Shaping an antibody against ribosomal protein bS6

The target is bS6, a protein of the small ribosomal subunit, from a Chlamydiota bacterium.

Target sequence: MSKQQRVRLYEGMYILKSTLGEEAHQKALERIFGIITAQGGEVKKLFDMGRRRLAYEIKENREGHYILIFFEAPSSGLIEINRENGFHEDLLRSMIITAEVVPEEISFKQLVQV

The binder is an antibody Fv, its heavy chain (HC) and light chain (LC) each numbered sequentially.

Starting sequences: VH: EVQLQQSGAELVKPGASVKLSCTASGFTDTRGFMHWVKQRPEQGLEWIGRIYPANGIIKYDPKFQGKATITADTSSNSAYLQLSSLTSEDTAVYYCSRDEGAYPFAYWGQGTLVTVSA VL: DIQMTQSPSSLSASLGGKVTITCKASQDIGKVIAWYQHKPGKGPRLLIHYSKLFAPGIPSRFSGSGSGRDYSFSISNLEPEDIATYYCLQRVNSYTFGGGTKLEIK

This is the structural model for those sequences.
Amino acid sequence: MSKQQRVRLYEGMYILKSTLGEEAHQKALERIFGIITAQGGEVKKLFDMGRRRLAYEIKENREGHYILIFFEAPSSGLIEINRENGFHEDLLRSMIITAEVVPEEISFKQLVQV
Amino acid sequence: EVQLQQSGAELVKPGASVKLSCTASGFTDTRGFMHWVKQRPEQGLEWIGRIYPANGIIKYDPKFQGKATITADTSSNSAYLQLSSLTSEDTAVYYCSRDEGAYPFAYWGQGTLVTVSA
Amino acid sequence: DIQMTQSPSSLSASLGGKVTITCKASQDIGKVIAWYQHKPGKGPRLLIHYSKLFAPGIPSRFSGSGSGRDYSFSISNLEPEDIATYYCLQRVNSYTFGGGTKLEIK
């Protein structure tokens, strides 16, 4: 008998190094997707929010490439997703929260400005 | 070598049920989704559903709810597709497929032909 | 449910030429689209995912583009081994394959 693990929808803000060439950027994204799928998750939608100035310097970067990813995953997998995100050298920061819907569109005002 | 090996062709009568199998070998990470996909003769591909074998979470396309039952056996690295109340519309090649990290449907089995004939 | 309208359903082109296949989604799918090559007797082969990212070992004469609801896939410098049926796949909320495009080379 196994407990059914609850799949939840999440919203993750991912900030990549903005200095990556196209091939390196592609590989950084592929690694992010792989971290999610390795835990039984599925990427539902991705919004490329563009290059933005960081509120403070991270790993000698003053700018980051912001990507918003909506994904489903078993809640039990989030610890490992966050751990693996922490080892991702091209990922400056990630922040994952629960979400209720996958939006059809996103404005930057909705996501970042406080 | 990475392989998805599917069970052999089936010839079955209307109203019967059939259970197809797909066995994974050569994978270093055995926790990926296993998918089932249908292709009727001279038709396109239709996703049936998937299972995450490590925890048994299943998702079906609504069109296959009640028609298809997907199960898995982690001890044999196998996934199964059971089709019930067979009709001529169920005559098709059925594929299993597995993700590889970020790559959706990266590996595919050879397909299993199911023929429903009176 | 997200519908994928793939066009054309079939096409014929010359060796060395270029073809373009389109898929239109019924709603914005955020580039979460993949393209597959399917030859009889084999399982499909992943070519492109996330609109334009190559799968391993895929030659650069294949390409993809698009965003929102509108996506394109192209093959340049057509070779005899490119005879196949091509499918797009969206994977937002569920999985929907396009209707397929049979490619013939004359």
């Amino acid at each position: 008998m196994s407990k059914q693990q609850r799949v939840r929808l999440y919203e993750g803000m991912y900030i990549l190094k903005s200095t990556l060439g196209e091939e390196a950027h592609q590989k950084a994204l592929e690694r992010i997707f792989g971290i999610i799928t390795a835990q039984g998750g599925e990427v539902k939608k991705l919004f490329d929010m563009g290059r933005r100035r960081l509120a403070y310097e991270i790993k000698e970067n003053r700018e980051g490439h912001y990507i918003l990813i909506f994904f489903e995953a078993p809640s039990s997998g989030l610890i490992e997703i966050n751990r693996e995100n922490g080892f991702h050298e091209d990922l400056l920061r990630s922040m994952i929260i629960t979400a209720e819907v996958v939006p059809e569109e996103i404005s930057f005002k909705q996501l970042v400005q406080v | 070598e990475v392989q998805l090996q599917q069970s052999g062709a089936e010839l079955v009568k209307p109203g019967a049920s059939v259970k197809l199998s797909c066995t994974a070998s050569g994978f270093t990470d055995t926790r990926g989704f296993m998918h089932w996909v249908k292709q009727r003769p001279e038709q396109g591909l239709e996703w049936i559903g998937r299972i995450y074998p490590a925890n048994g979470i299943i998702k079906y396309d609504p069109k296959f709810q009640g028609k298809a039952t997907i199960t898995a056996d982690t001890s044999s690295n196998s996934a199964y597709l059971q089709l019930s109340s067979l009709t001529s519309e169920d005559t098709a090649v059925y594929y299993c497929s597995r993700d590889e990290g970020a790559y959706p449907f990266a590996y595919w089995g050879q397909g299993t032909l199911v023929t429903v004939s009176a | 449910d997200i519908q994928m309208t793939q066009s054309p359903s079939s096409l014929s082109a010359s060796l060395g030429g270029k073809v373009t296949i389109t898929c239109k989604a019924s709603q914005d799918i955020g580039k979460v689209i993949a393209w597959y090559q399917h030859k009889p007797g084999k399982g499909p082969r992943l070519l492109i995912h996330y609109s334009k990212l190559f799968a391993p070992g895929i030659p650069s004469r294949f390409s993809g583009s698009g965003s929102g609801r509108d996506y394109s896939f192209s093959i340049s410098n057509l070779e005899p081994e490119d005879i196949a049926t091509y499918y797009c796949l969206q994977r937002v909320n569920s999985y929907t394959f396009g209707g397929g495009t049979k490619l013939e080379i004359k």

The site on the target includes a helix bearing Q26, E30, F33 and T37, a loop at G40, and a strand from E42 to L46. All structures and effects described here are computed, and none is measured. Each mutant is built from and compared with the parent sequence, meaning the best design so far.

LC I29, G30 and R91 lightly brush the target strand. Would LC I29V, G30N and R91H be a step backward for this binder?

Prediction: Yes, binding worsens greatly. No reliable pose emerges, so contacts cannot explain the loss.

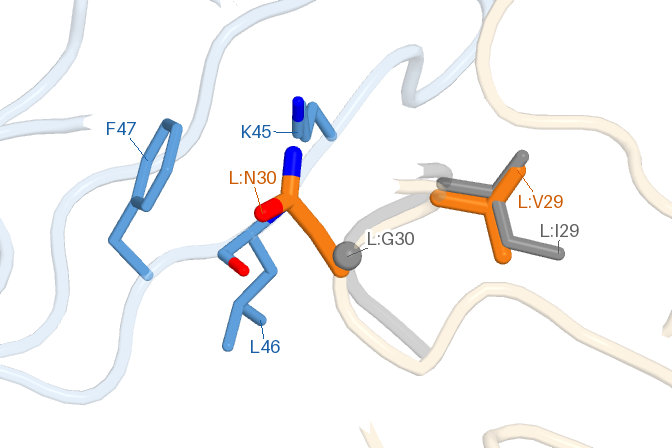
LC G30N and I29V are overlaid on the parent pose near target K45, L46 and F47, with old side chains gray, new ones orange and target residues blue. In every panel, a dashed line is a polar contact in that particular model; some don't hold up in repeat predictions, and the text doesn't count them.

HC Y52 and LC F54 hydrogen-bond with target A38 and Q26 respectively, while LC H49 grazes target E30. Is the mutant with HC Y52G, LC H49R and LC F54Y a weaker or stronger partner for the target?

Prediction: Much weaker, it appears. In a different pose, LC R49 forms a salt bridge with target E23, while the other two lose steady contact. Removing the HC ring may cost important packing.

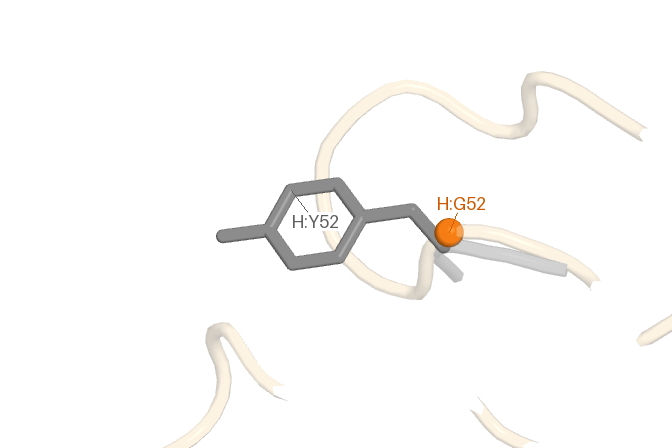
HC Y52G is shown with the parent overlaid on the new pose and no target residue near enough to draw.

HC Y103 hydrogen-bonds to target E30, and LC I29 and S94 skim the strand. How would you characterise the impact of HC Y103R, LC I29Q and LC S94I on the bound state?

Prediction: It is essentially unaltered, and the parent stays. HC R103 forms a salt bridge with target E30, but LC D28 loses its bridge to target K45, so gains and losses may cancel.

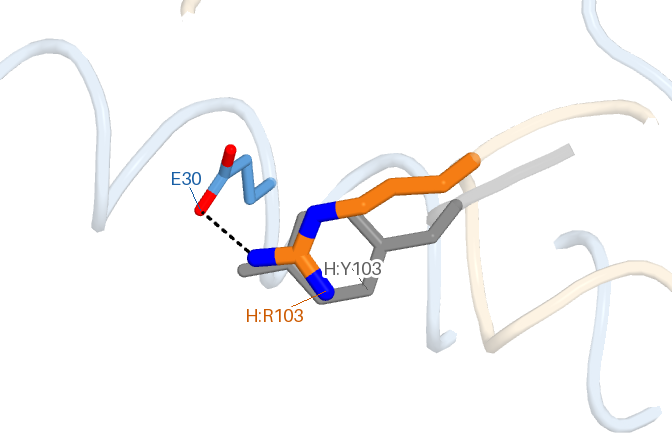
HC Y103R is shown with target E30.

HC R50 forms a salt bridge with target E42, and HC N55 rests against target Q5. Would HC R50Y and N55D be a step backward?

Prediction: Yes, a large one. The pose shifts, HC Y50 hydrogen-bonds to target E42, and packing against target Q5 is lost. Neither change can be blamed alone.

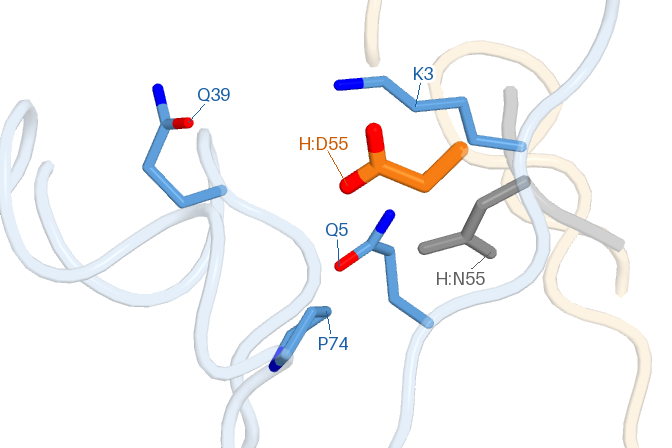
HC N55D is shown with target Q5, Q39 and P74.

HC I57 lies against target Q5 and V7, and HC A102 against target E30 and F33. Do HC I57L and A102E make a weaker or stronger partner?

Prediction: Far weaker, it appears. HC L57 keeps only the contact with target V7. HC E102 puts a negative charge beside target E30, which probably repels it.

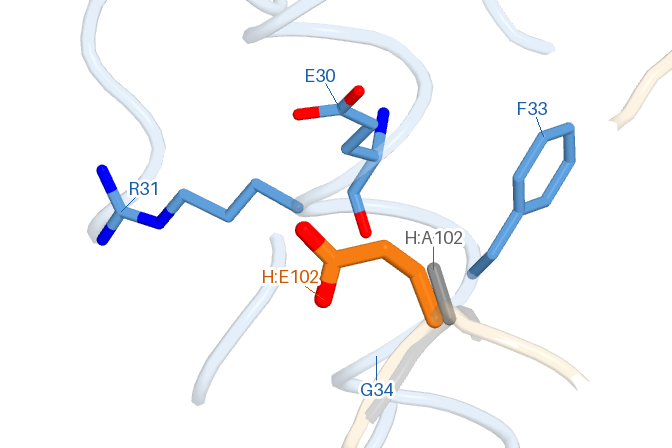
HC A102E is shown with target E30 and F33.

LC Y50 leans on target F33, and LC L53 on target Q26. How do LC Y50H and L53K affect the bound state?

Prediction: It is severely destabilised, with no dependable pose. More polar side chains may suit this helix face poorly.

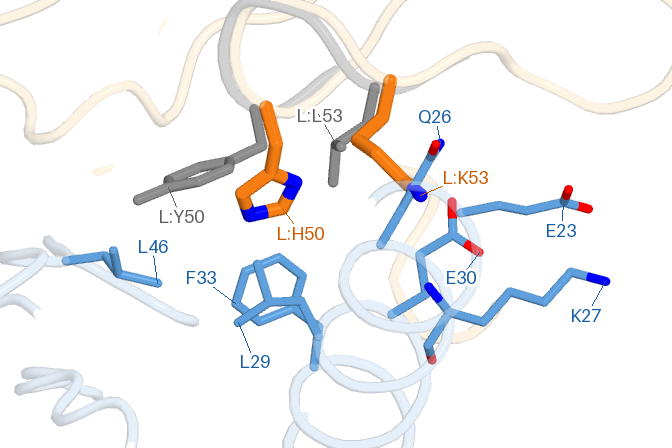
LC Y50H and L53K are overlaid on the parent pose near target Q26, E30 and F33.

HC I57 contacts target Q5 and V7, while LC R91 only skirts the strand. Would HC I57Q and LC R91N set the binder back?

Prediction: Yes, binding worsens sharply. HC Q57 keeps only the contact with target V7, though LC N91 and V92 gain backbone hydrogen bonds to target K44. These contacts do not explain so large a loss.

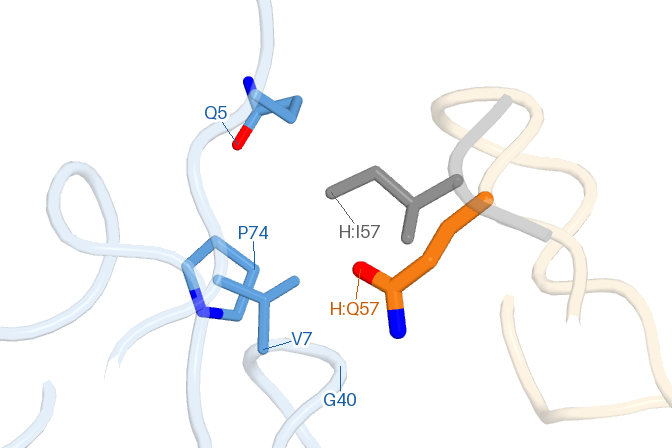
HC I57Q is shown with target Q5 and V7.

HC Y52 hydrogen-bonds to the backbone of target A38, and the backbone of LC F54 to target Q26. Do HC Y52F and LC F54R give a weaker or stronger partner?

Prediction: Stronger, it appears, and both enter the parent sequence. HC F52 still covers target Q39 and G40, suggesting that the ring matters more than the hydroxyl. LC R54 keeps its backbone bond, and LC V92 gains one to target K44.

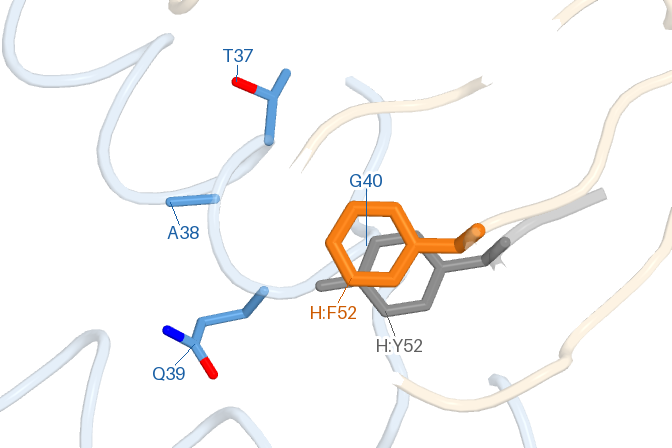
HC Y52F is shown with target A38, Q39 and G40.

HC R31 grazes target A38 and Q39, and HC A102 sits against target E30 and F33. What do HC R31F and A102H do to the bound state?

Prediction: It is destabilised. HC H102 keeps both neighbours, but HC G101 loses its backbone bond to target T37. The larger side chain may crowd the loop.

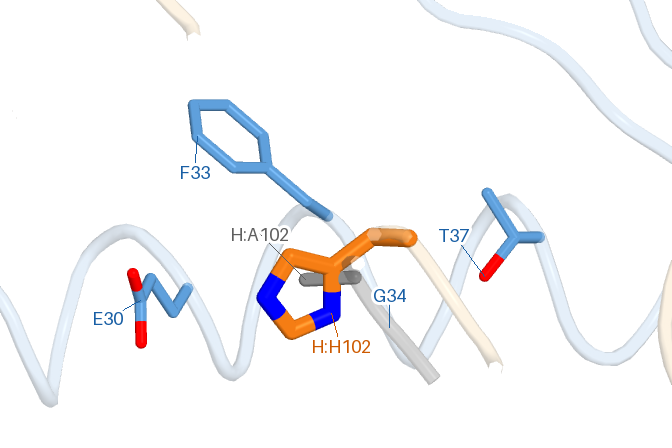
HC A102H is shown with target E30, F33 and T37.

HC Y103 and LC Y95 hydrogen-bond to target E30 and E42 respectively. Would HC Y103Q and LC Y95N be a step backward?

Prediction: Yes, binding worsens. Both bonds disappear, perhaps because the shorter amides cannot reach. A new salt bridge from LC R91 to target E42 seems not to compensate.

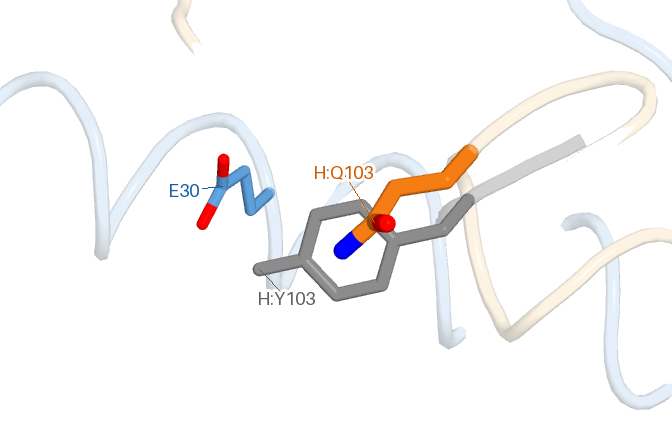
HC Y103Q is shown with target E30.

HC F52 covers target Q39 and G40, and LC R91 brushes the strand. Is the mutant with HC F52Y and LC R91N a weaker or stronger partner?

Prediction: Weaker, it appears. HC Y52 regains its bond to target A38 and LC N91 remains peripheral, so the contacts leave the decline unexplained.

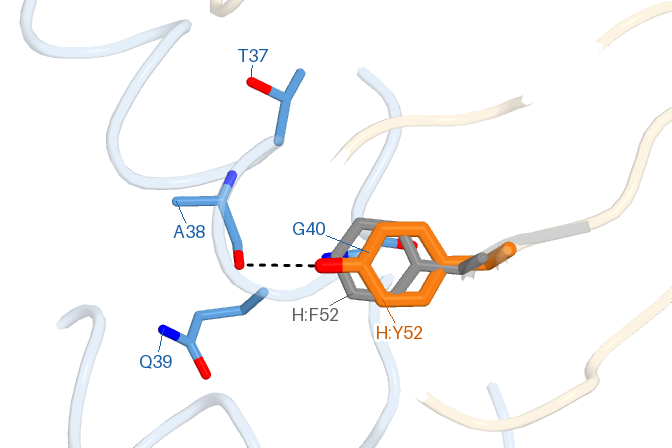
HC F52Y is shown with target A38, Q39 and G40.

HC R31 skims target A38 and Q39, HC R50 pairs with target E42, and LC Y50 contacts target F33 and V43. How would you characterise the impact of HC R31D, HC R50Y and LC Y50A?

Prediction: The bound state is stabilised, and all three are carried forward. HC D31 makes no steady contact, while HC Y50 lies against target E42 and hydrogen-bonds to it. LC A50 and H49 both meet target F33, so the alanine may make room. HC R50Y also belonged to an earlier losing mutant, so its companions seem to matter.

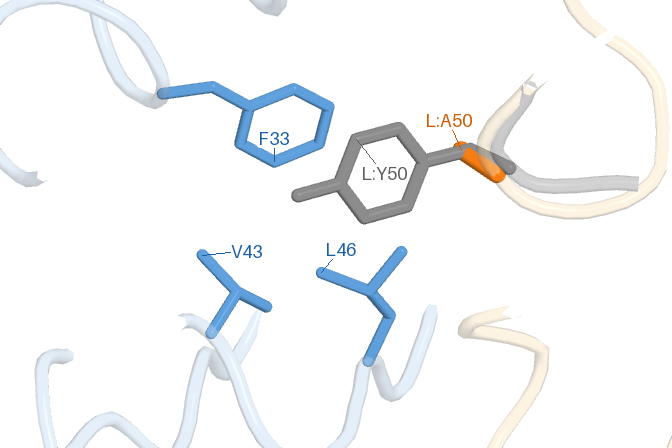
LC Y50A is shown with target F33, V43 and L46.

LC D28 forms a salt bridge with target K45 near the acidic target E104, and LC R91 grazes the strand. Would LC D28E and R91K be a step backward?

Prediction: No, more like standing still, and neither is kept. LC E28 trades the bridge for packing, and the LC K91 backbone bonds to target K44. Preserving both charges may limit the effect.

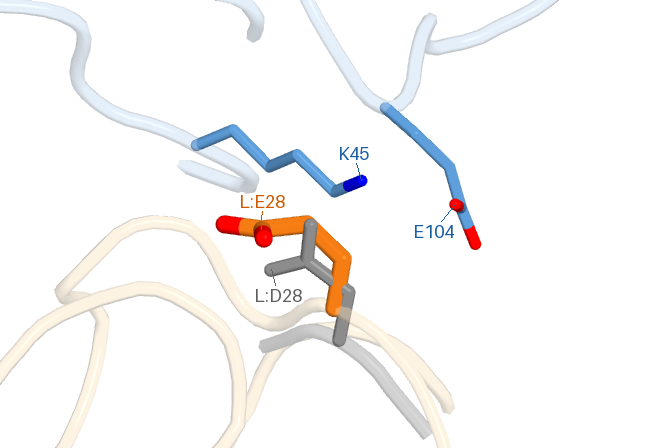
LC D28E is shown with target K45 and E104.

LC K31 brushes target L46, while LC V92 and Y95 hydrogen-bond with target K44 and E42 respectively. Do LC K31M, V92W and Y95L make a weaker or stronger partner?

Prediction: Much weaker, it appears. The pose shifts, and although LC W92 packs more widely, LC L95 lets go of target E42. The lost hydroxyl or the added bulk could be responsible.

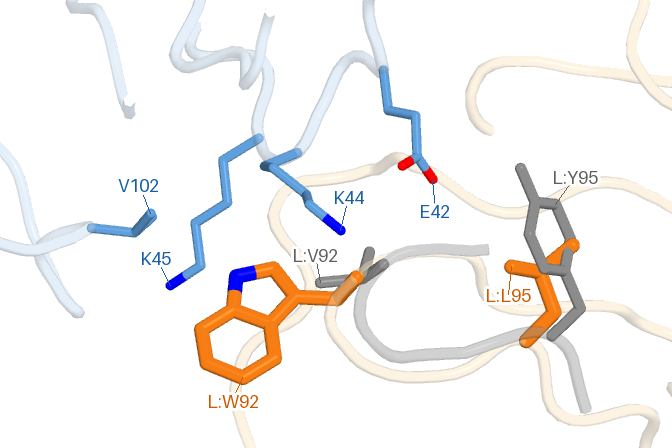
LC V92W and Y95L are shown with target E42, K44, K45 and V102.

HC F33 nestles against target T37, G40 and E42, while HC N55 now makes only glancing contacts. How do HC F33D and N55D affect the bound state?

Prediction: It is greatly destabilised, and no convincing pose remains. Replacing a ring with an acid near target E42 plausibly exchanges packing for repulsion.

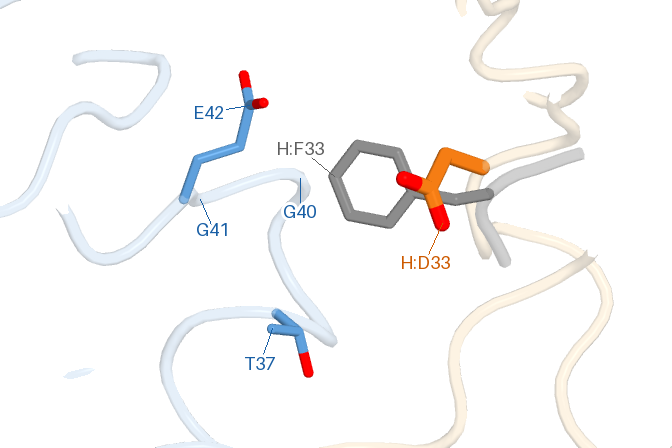
HC F33D is overlaid on the parent pose near target T37, G40 and E42.

HC I57 touches target Q5 and P74, and both HC A102 and LC A50 touch target F33. Would HC I57R, HC A102P and LC A50Y set the binder back?

Prediction: No, it roughly stands still, and the parent stays. HC R57 forms a salt bridge with target E42, and HC P102 reaches target G34. Lost packing by HC F33 on target T37 and LC H49 on target F33 may offset this.

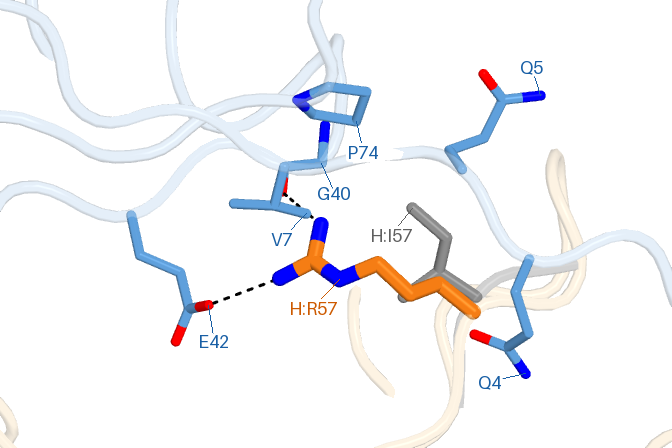
HC I57R is shown with target V7, G40 and E42.

HC I57 still touches target Q5 and P74, and LC V92 rests against target K44, bonding through its own backbone. Do HC I57R and LC V92S give a weaker or stronger partner?

Prediction: Stronger, it appears, and both are kept. HC R57 lies against target V7, bonds to the target G40 backbone and pairs with target E42. LC S92 adds a bond to the target K44 backbone. Both sets of polar contacts may contribute.

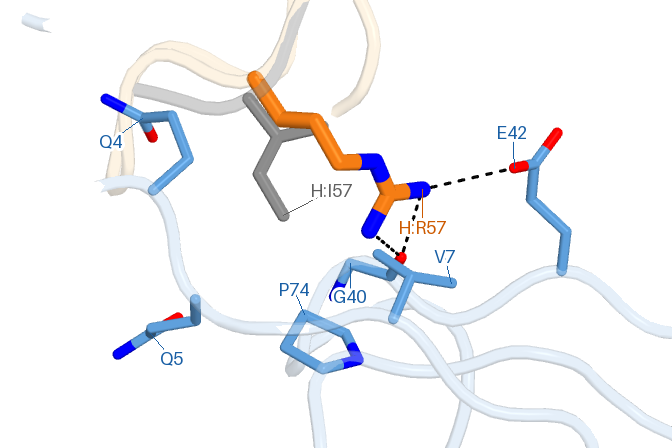
HC I57R is shown with target Q5, V7, G40 and E42.

HC G56 grazes target Q4, LC G30 bonds backbone to backbone with target L46, and LC Y95 bonds to target E42. What do HC G56N, LC G30I and LC Y95S do to the bound state?

Prediction: It is severely destabilised, with no trustworthy pose. Isoleucine may obstruct the close backbone approach, and serine is probably too short to replace tyrosine.

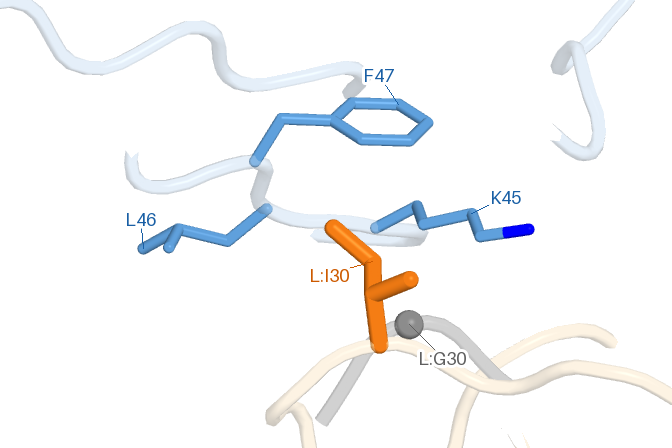
LC G30I is overlaid on the parent pose near target K45, L46 and F47.

The best design carries HC R31D, R50Y, Y52F and I57R with LC Y50A, F54R and V92S. Its interface is modelled with confidence, and it is predicted to bind far better than the start.

Final sequences: VH: EVQLQQSGAELVKPGASVKLSCTASGFTDTDGFMHWVKQRPEQGLEWIGYIFPANGRIKYDPKFQGKATITADTSSNSAYLQLSSLTSEDTAVYYCSRDEGAYPFAYWGQGTLVTVSA VL: DIQMTQSPSSLSASLGGKVTITCKASQDIGKVIAWYQHKPGKGPRLLIHASKLRAPGIPSRFSGSGSGRDYSFSISNLEPEDIATYYCLQRSNSYTFGGGTKLEIK

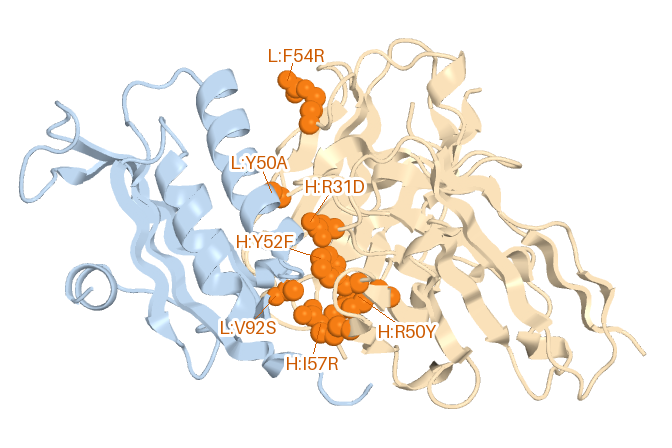
The final complex shows the target in pale blue and the binder in pale orange, with changed side chains as orange spheres.

The predictions favor surrounding target E42 with hydrogen-bonding tyrosines at HC 50 and LC 95 and an arginine at HC 57, while aromatic rings at HC 33 and 52 cover the loop at target G40. At target E30 and F33, they favor compact residues at HC 102 and LC 50, beside hydrogen-bond donors such as HC Y103 and LC H49. Along target K44 to L46, they favor an acid at LC 28, and glycine at LC 30 and serine at LC 92 for backbone bonding.

They argue against acids at HC 33 or 102, stripping the ring from HC 52, and replacing LC G30 or Y95. Because the changes come in groups, each of these preferences remains an inference.